The target is a blue (type 1) copper domain-containing protein from Methylosinus.

Target sequence: MRRRVFFWASLLAMSLSLGPGLAAEVRIENFAFAPVHITVRAGDTVVFVNHDQAPHSIIGAMGKEEIFHSPEHVDEDESFDVTLTRPGEVAFRCGLHSHMSGTITVVP

Starting antibody Fv, with heavy chain (HC) and light chain (LC) each numbered sequentially: VH: QVQLVQSGAEVKKTGSSVKVSCKASGYTFNRRILHWVRQAPGQALEWMGHFFPLVGSAKYNDKFKGRVTLTVDRSMSTAYMELSSLRSEDTAMYYCKTLYDRRYYWGQGTMVTVSS VL: DIVMTQSPDSLAVSLGERATINCKSSQSLLDPDGKIYLLTWYQQKPGQPPKLLIYWASTRDSGVPDRFSGSGSGTDFTLTISSLQAEDVAVYYCQNSLQSPRTFGQGTKVEIK

The predicted pose of the binder on its target:
Amino acid sequence: MRRRVFFWASLLAMSLSLGPGLAAEVRIENFAFAPVHITVRAGDTVVFVNHDQAPHSIIGAMGKEEIFHSPEHVDEDESFDVTLTRPGEVAFRCGLHSHMSGTITVVP
Amino acid sequence: QVQLVQSGAEVKKTGSSVKVSCKASGYTFNRRILHWVRQAPGQALEWMGHFFPLVGSAKYNDKFKGRVTLTVDRSMSTAYMELSSLRSEDTAMYYCKTLYDRRYYWGQGTMVTVSS
Amino acid sequence: DIVMTQSPDSLAVSLGERATINCKSSQSLLDPDGKIYLLTWYQQKPGQPPKLLIYWASTRDSGVPDRFSGSGSGTDFTLTISSLQAEDVAVYYCQNSLQSPRTFGQGTKVEIK
């Protein structure tokens, strides 16, 4: 009785997969994040890509809670991707260059 | 082993377009940026742009004023560079390159000769 | 744009002797963090694509022979080939790797005397 409605809702959800290689991008170039502010939906992937020859890292937090930490060195043309499942504000920064920072707004 | 194999030499007339291919192997094609660089005879290297297959984004050198289009075919692990409205000064060796595991890998180059 | 100027334009050196190539940038190539200089050296042999030699001013790429070394700071950089070999005949380029656009020097042709 109650289970049949739930089954059909589950079937519709599985048809909305994101295509491979399609994600929000934050570039690291000239010792800056671009864009410095980005909005995504819960469940989206954000890809940070380093275009500098200098290494960078990416550390993200919600308030005081660290929620992601890239390898210590993301080298030239390497990327770091993170899937953000919780709505809210994420502050991110480079751990190697303390004045490099930005934010991600995660909407439901 | 990482390898980039480019299409053959082209002879083109001014005002036409050229499309150079670069087939990649030996790494996960989608995870690495692929750059396009050219070198006119006796001149310095000139960066044209790059494509990041993972996110489907391109960045271009503004010098080319929108004459360059970069695309990929992910199923064939192949990148394409198209240069339109060709001029005689576009005569150059065109290279694709990628940086993998801290090493640069270059295609063998594609000579494009533009004449009237 | 950062202008890169090499000297000399060409250089003839006897086998086994030292070759020295200079590169000047129009502004400092120092990482804002003050730790590394973002200057790259390439070698290009006739009919071949360029090959990375040195990055971060002084770090050799994997597989590059020990006879190649890079030095310098600020705006003044040097590529040294301590004992020139026949296979080192090439054009050598420096590149600004600090910021876009990543501009190149005009090149230095190295030949055997």
């Amino acid at each position: 009785m109650r289970r049949r409605v739930f089954f059909w809702a589950s079937l519709l959800a599985m048809s909305l997969s994101l295509g491979p290689g399609l994600a929000a991008e934050v570039r690291i170039e000239n010792f800056a994040f671009a864009p410095v502010h980005i909005t995504v939906r819960a469940g989206d992937t954000v890809v940070f890509v380093n275009h500098d020859q200098a290494p960078h890292s990416i550390i993200g937090a919600m308030g005081k809670e660290e929620i992601f930490h890239s390898p210590e060195h993301v080298d030239e043309d390497e990327s770091f991707d993170v899937t953000l499942t919780r709505p809210g504000e994420v502050a991110f920064r480079c751990g190697l260059h303390s004045h490099m920072s930005g934010t991600i707004t995660v909407v439901p | 082993q990482v390898q980039l194999v480019q299409s053959g030499a082209e002879v083109k007339k001014t005002g036409s377009s050229v499309k150079v291919s670069c087939k990649a192997s030996g790494y996960t094609f989608n995870r690495r940026i692929l750059h396009w660089v050219r070198q006119a005879p006796g001149q310095a290297l000139e960066w044209m742009g790059h494509f990041f297959p993972l996110v489907g984004s391109a960045k271009y050198n503004d010098k080319f004023k929108g004459r360059v289009t970069l695309t990929v075919d992910r199923s064939m692990s192949t990148a394409y560079m198209e240069l339109s409205s060709l001029r005689s000064e576009d005569t150059a060796m065109y290279y694709c390159k990628t940086l993998y595991d801290r090493r640069y890998y270059w295609g063998q180059g594609t000579m494009v000769t533009v004449s009237s | 744009d950062i202008v890169m100027t090499q000297s000399p334009d060409s250089l003839a050196v006897s086998l086994g002797e030292r070759a020295t190539i200079n590169c000047k940038s129009s502004q400092s190539l120092l990482d804002p963090d003050g730790k590394i200089y973002l200057l790259t050296w390439y070698q290009q042999k006739p009919g071949q694509p360029p090959k990375l030699l040195i990055y971060w001013a002084s770090t050799r790429d994997s597989g590059v022979p020990d006879r190649f070394s890079g030095s310098g700071s600020g705006t003044d950089f040097t590529l040294t080939i301590s004992s020139l070999q026949a296979e080192d005949v090439a054009v050598y380029y420096c590149q600004n790797s600090l910021q876009s656009p990543r501009t190149f020097g005009q090149g230095t042709k190295v030949e055997i005397k």

All structures and effects on binding described here come from computer prediction, and none from laboratory measurement.

Problem: What does LC Ser100→His, in CDR-L3, do to the starting design?

Solution: It comes out ahead in the prediction and becomes the baseline. Serine hydrogen-bonds to target Glu29 and, through its backbone, to target Asn30. Histidine keeps the backbone bond, rests against Glu29 instead, and adds a hydrogen bond to the backbone of target His51. Its longer reach probably lets it bridge more of this polar patch.

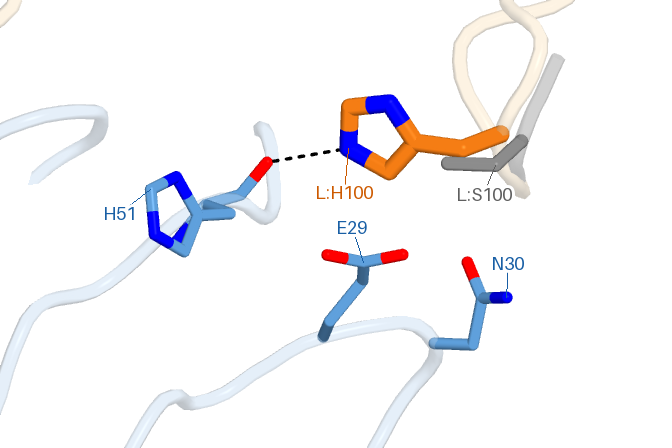
LC Ser100→His beside target Glu29, Asn30 and His51, with the old side chain gray, the new one orange and the target blue. These views use one predicted model apiece and draw its polar contacts as dashes; the text goes by what most predictions agree on, which may be fewer bonds.

Problem: How does LC Pro32→Trp, in CDR-L1, compare with the baseline?

Solution: It falls far behind in the prediction and is dropped. Proline lies against target Phe31, whereas tryptophan contacts target His99 instead. Leaving the Phe31 ring, and perhaps losing proline's stiffening of the loop, could explain the cost.

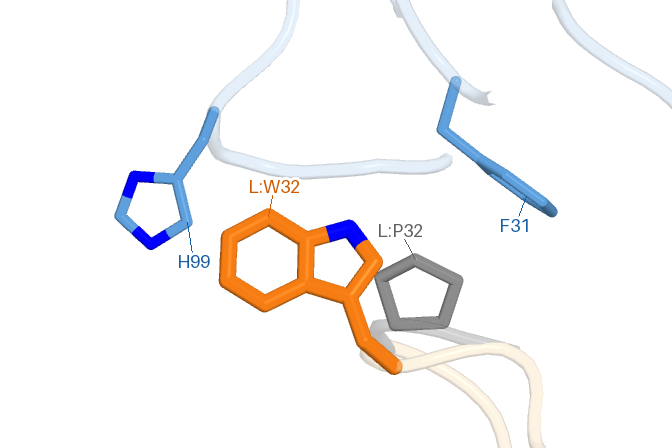
LC Pro32→Trp with target Phe31 and His99.

Problem: What follows from HC Leu54→Glu / LC Leu38→Ile?

Solution: The pair is predicted to destabilize the complex and is discarded. In CDR-H2, glutamate gives up leucine's contact with target Val47 and puts a negative charge near target Asp81. In CDR-L1, leucine covers target Phe31, Gln53 and Ala54, but isoleucine reaches only Gln53. LC Ser97 also loses its hydrogen bond to Gln53. Repulsion and thinner packing may both contribute.

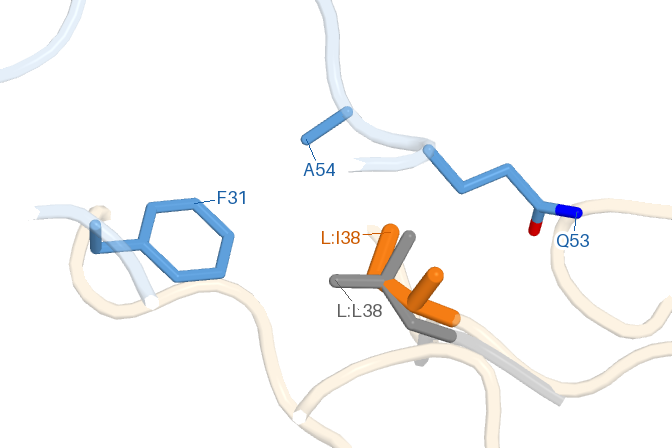
LC Leu38→Ile with target Phe31, Gln53 and Ala54.

Problem: How does the design with HC Phe52→Trp / LC Asp33→Glu fare?

Solution: It comes out behind in the prediction, so the baseline stands. Tryptophan in CDR-H2 keeps phenylalanine's contacts with target Val47 and Val49 and adds Glu25 and Ser79 on the target's strands. Glutamate, like aspartate, leans on target His97. Elsewhere, LC Gln99 meets target Asn30, and the bond from LC Ser97 to target Gln53 disappears. These contacts do not clearly explain the setback.

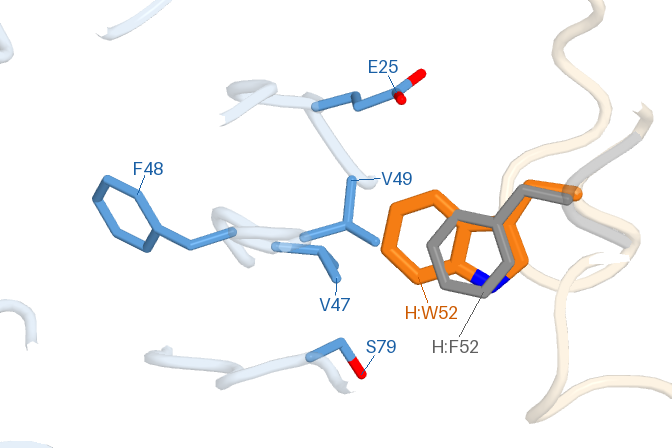
HC Phe52→Trp with target Glu25, Val47, Phe48, Val49 and Ser79.

Problem: What is the effect of LC Leu38→Tyr / LC His100→Tyr?

Solution: Together they are predicted to stabilize the complex, giving a new baseline. LC Tyr38 covers the same target residues as leucine: Phe31, Gln53 and Ala54. LC Tyr100 retains the contacts with target Glu29 and Asn30 and lies against target His51, where histidine made a hydrogen bond. Broad rings plausibly fit these loops well, though neither mutation can be credited alone.

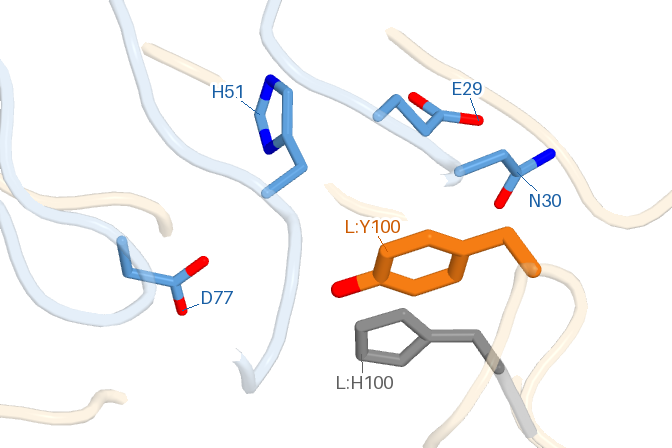
LC His100→Tyr with target Glu29, Asn30, His51 and Asp77.

Problem: Where does LC Asp33→Gln / LC Arg102→Glu place the design?

Solution: Behind the baseline in the prediction, and it is set aside. Aspartate only grazes target His97 and Ser98, while glutamine contacts the first and hydrogen-bonds to the second. In CDR-L3, however, arginine's bond to the target His51 backbone and its salt bridge with target Glu76 give way to two neighboring negative charges. LC Tyr38, Thr40 and Trp56 also lose contacts. The charge reversal is the likelier cause.

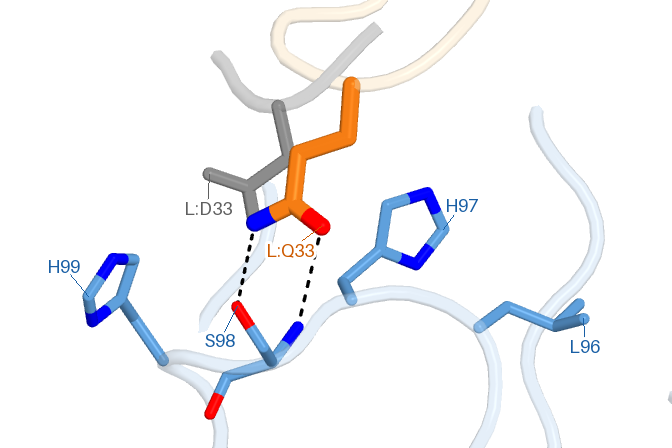
LC Asp33→Gln with target Leu96, His97, Ser98 and His99.

Problem: What happens with HC His50→Thr / LC Trp56→His?

Solution: The model predicts a destabilized complex, and both are dropped. HC His50 sits against target His51, which threonine hardly reaches. In CDR-L2, tryptophan covers target Gln53 and Pro55, but histidine merely brushes Gln53. The antibody shifts, LC Thr40 loses its bond to Gln53, and LC Tyr100 leaves target Glu29. The smaller side chains seem to remove support.

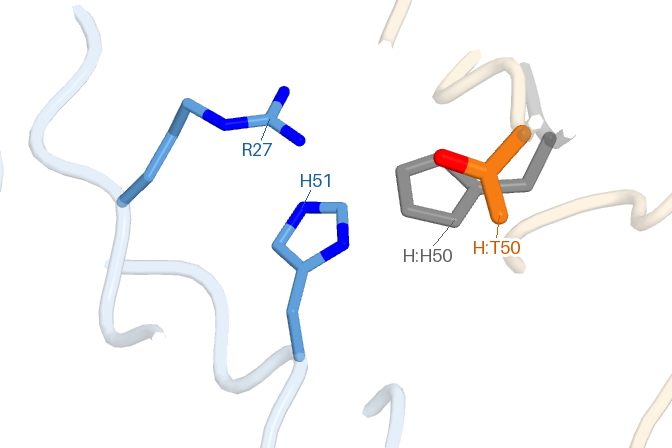
HC His50→Thr with target Arg27 and His51.

Problem: How does HC Val55→Ala / LC-independent HC Leu99→Tyr compare?

Solution: This design comes out behind in the prediction and is not kept. Alanine in CDR-H2 holds on to target Glu25 but loses Val47. Tyrosine in CDR-H3 extends leucine's contact with target Glu76 to Asp77. CDR-H1 gains contacts along the target's Asp77 to Ser79 strand, while LC Arg102 loses its salt bridge and LC Trp56 leaves target Gln53. With so many exchanges, the cause is unclear.

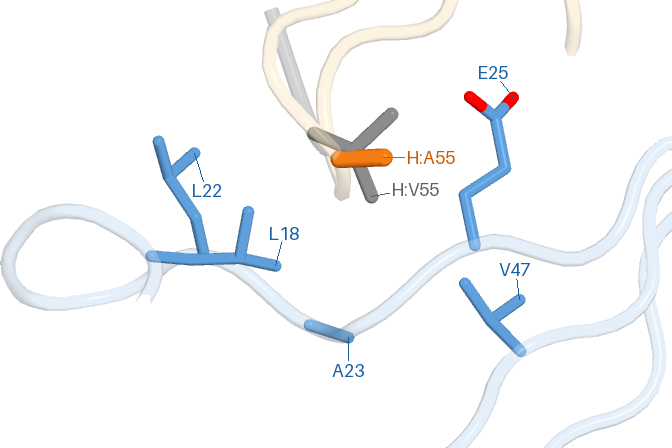
HC Val55→Ala with target Leu18, Leu22, Ala23, Glu25 and Val47.

Problem: What does HC Arg32→Lys / HC Leu99→Val do?

Solution: It comes out ahead in the prediction and is carried forward. Lysine in CDR-H1, like arginine, only skims target Asp77 and Glu78. Valine contacts Asp77 in place of leucine's Glu76. HC Arg102 now meets target Asp75, and HC Tyr104 bonds to target Gln53 and rests on Glu76, although LC Arg102 loses its salt bridge. The smaller valine may let CDR-H3 settle closer.

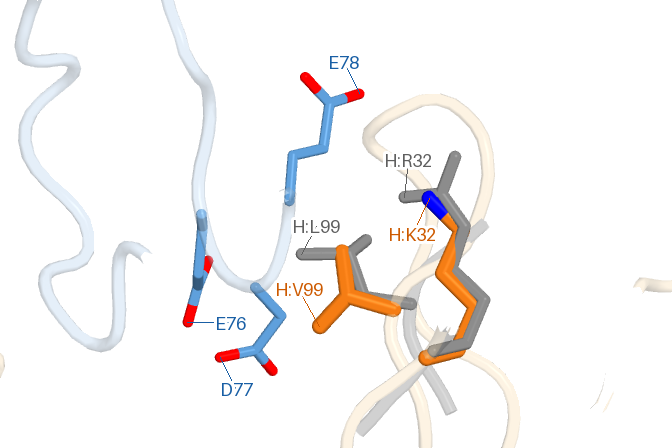
HC Arg32→Lys / HC Leu99→Val with target Glu76, Asp77 and Glu78.

Problem: What is the result of LC Ser97→Ala / LC Tyr100→Val?

Solution: The pair is predicted to destabilize the complex greatly, leaving the baseline unchanged. Alanine still touches target Gln53 but has no hydroxyl to offer it. Valine keeps target Glu29 and Asn30, yet loses both tyrosine's packing on target His51 and its bond to that residue's backbone. LC Trp56 leaves Gln53, while LC Arg102 gains Gln53 and a salt bridge with target Glu76. Uncovering His51 is a plausible contributor.

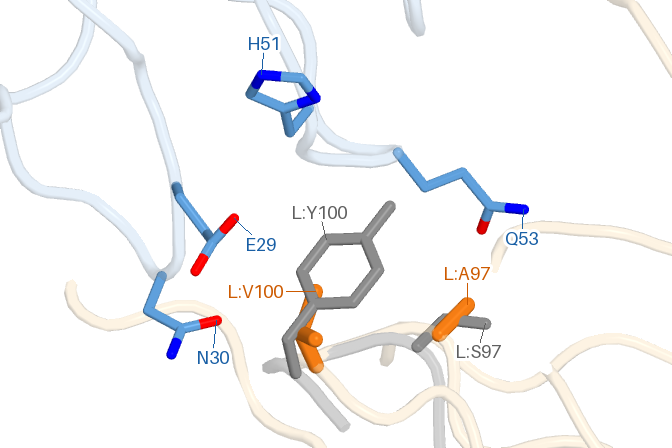
LC Ser97→Ala / LC Tyr100→Val with target Glu29, Asn30, His51 and Gln53.

Problem: How does LC Gln99→Ile / LC Tyr100→Val turn out?

Solution: It lands behind in the prediction and is discarded. Isoleucine settles against target Asn30, which glutamine scarcely touches, but valine again lets go of target His51. HC His50 loses a hydrogen bond to His51 and LC Tyr38 leaves target Phe31, though LC Arg102 regains its salt bridge. Two setbacks sharing valine suggest that this position needs a larger side chain.

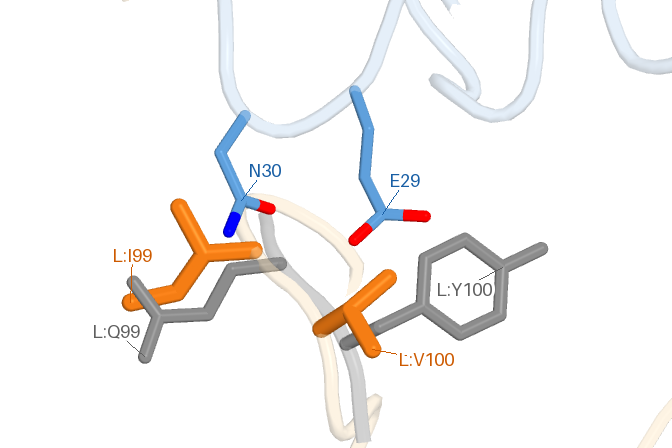
LC Gln99→Ile / LC Tyr100→Val with target Glu29 and Asn30, the old binder overlaid on the new pose.

Problem: What comes of HC His35→Lys / HC Lys59→Tyr?

Solution: These mutations are predicted to destabilize the complex and are dropped. Lysine in CDR-H1 replaces a hydrogen bond to target Asp77 with salt bridges to Glu76 and Asp77. Tyrosine in CDR-H2 trades a salt bridge with target Glu29 for a bond to Glu25 and packing on Arg27 and His51. The contacts look favorable and leave the result unexplained, though enclosing a charged lysine may be costly.

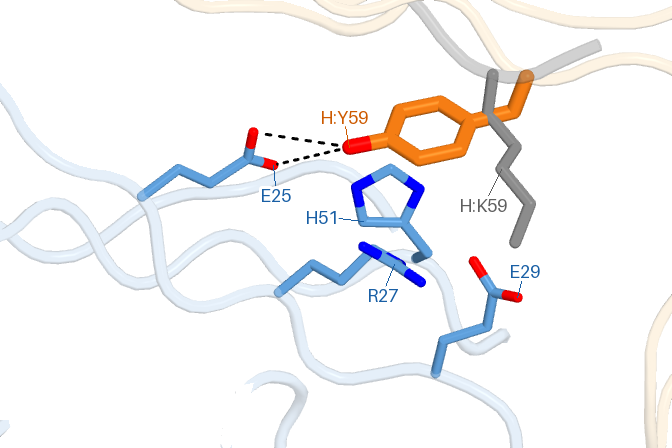
HC Lys59→Tyr with target Glu25, Arg27, Glu29 and His51.

Problem: How does HC Leu54→Arg / HC Val99→Leu measure up?

Solution: It comes out about level in the prediction, so the baseline stays. Arginine keeps the contact with target Val47 and forms a salt bridge with target Asp81. Leucine touches target Glu76 as well as Asp77 and LC Arg102 recovers its salt bridge, but the contacts that HC Arg102 and Tyr104 gained alongside valine vanish. Gains and losses may cancel.

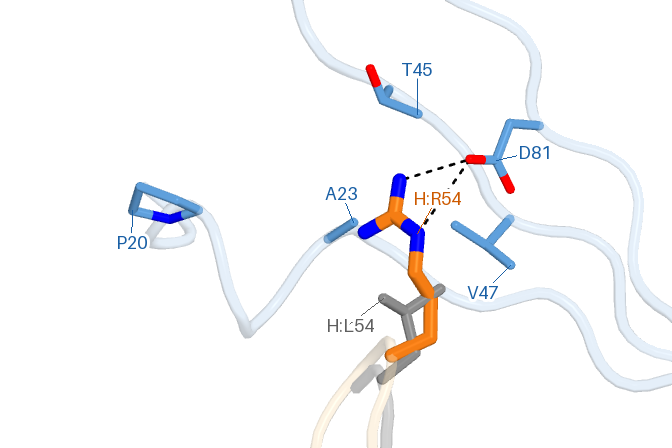
HC Leu54→Arg with target Pro20, Ala23, Thr45, Val47 and Asp81.

Problem: What is the effect of LC Tyr38→Phe / LC Leu98→Tyr?

Solution: Predicted stability is essentially unchanged, and neither is adopted. Phenylalanine covers target Phe31, Gln53 and Ala54 just as tyrosine does, suggesting that the hydroxyl matters little. LC Tyr98 takes over leucine's contact with Phe31. LC Asp31 slips off that ring, while HC Arg102 gains a salt bridge with target Asp75 and LC Ser97 a bond to Gln53.

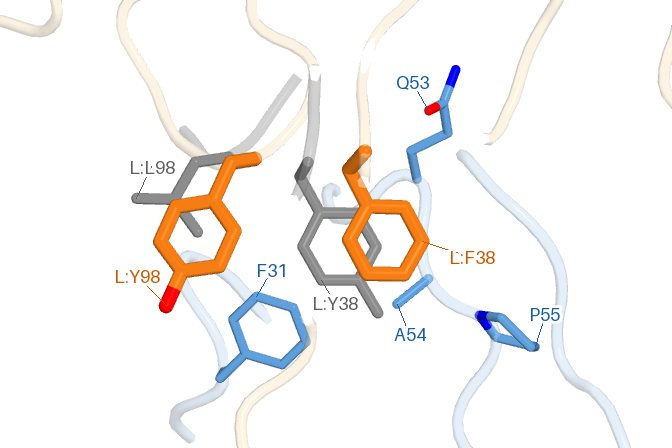
LC Tyr38→Phe / LC Leu98→Tyr with target Phe31, Gln53, Ala54 and Pro55.

Problem: What does HC Ile33→Val / LC Gln99→Ile do?

Solution: It comes out ahead in the prediction and becomes the baseline. Valine in CDR-H1 keeps target His51 and Asp77 while releasing Val49. Isoleucine firms up the faint contact with target Asn30, this time with LC Tyr100 in place. New hydrogen bonds join HC His50 to target Glu29 and LC Ser97 to target Gln53. A closer overall fit may explain the gain, which belongs to the pair.

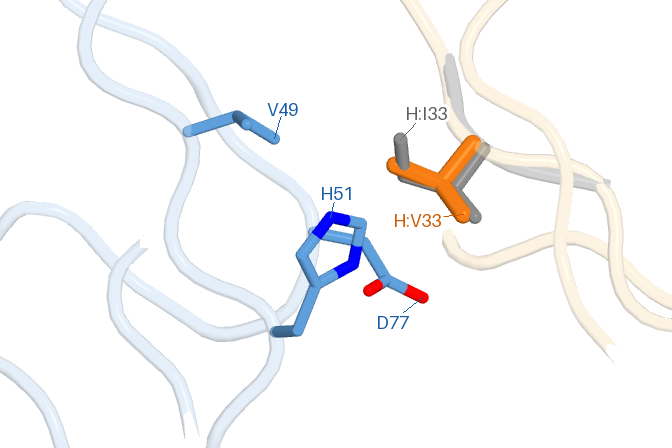
HC Ile33→Val with target Val49, His51 and Asp77.

Problem: How does HC His50→Ser / HC Phe52→Trp fare?

Solution: It trails far behind in the prediction and is dropped. Histidine hydrogen-bonds to target Glu29 and His51 and packs against the latter, whereas serine makes no lasting contact. Tryptophan keeps target Val49 and Ser79 but loses Val47. Both positions have appeared in earlier setbacks, so either may be responsible.

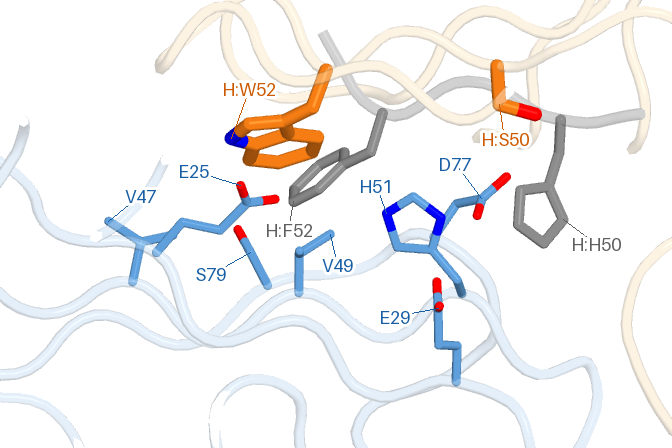
HC His50→Ser / HC Phe52→Trp with target Glu25, Glu29, Val47, Val49, His51, Asp77 and Ser79.

The best design carries HC Arg32→Lys / HC Ile33→Val / HC Leu99→Val / LC Leu38→Tyr / LC Gln99→Ile / LC Ser100→Tyr. It comes out far ahead of the start in the prediction, with a confidently modelled interface.

Final sequence: VH: QVQLVQSGAEVKKTGSSVKVSCKASGYTFNRKVLHWVRQAPGQALEWMGHFFPLVGSAKYNDKFKGRVTLTVDRSMSTAYMELSSLRSEDTAMYYCKTVYDRRYYWGQGTMVTVSS VL: DIVMTQSPDSLAVSLGERATINCKSSQSLLDPDGKIYYLTWYQQKPGQPPKLLIYWASTRDSGVPDRFSGSGSGTDFTLTISSLQAEDVAVYYCQNSLIYPRTFGQGTKVEIK

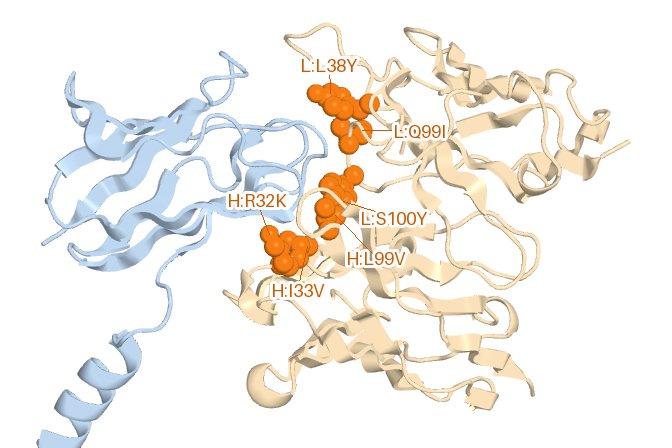
The whole final complex, with the target pale blue, the binder pale orange and side chains that differ from the start as orange spheres.

The predictions favor a binder that covers the target's loops around Phe31, His51 and Gln53 with rings: tyrosine at LC 100, histidine at HC 50, tyrosine or phenylalanine at LC 38, and tryptophan at LC 56. LC Pro32 rests on target Phe31, LC Ile99 meets Asn30, and LC Ser97 and Thr40 supply hydrogen bonds to Gln53.

On the target's strands, the favored designs put HC Phe52 over Val47 and Val49, and compact valines at HC 33 and 99 against Asp77. The acidic target residues meet positive charges or hydrogen-bond donors: HC Arg31 for Asp81, HC Lys59 for Glu29, HC Arg102 for Asp75, HC His35 for Asp77 and HC Tyr104 for Glu76.

The predictions argue against tryptophan at LC 32. With less certainty, since these mutations come in pairs, they also disfavor negative charges near target Glu76 or Asp81, small side chains at HC 50 or LC 100, and tryptophan at HC 52. Extra contacts or salt bridges do not by themselves ensure better predicted binding.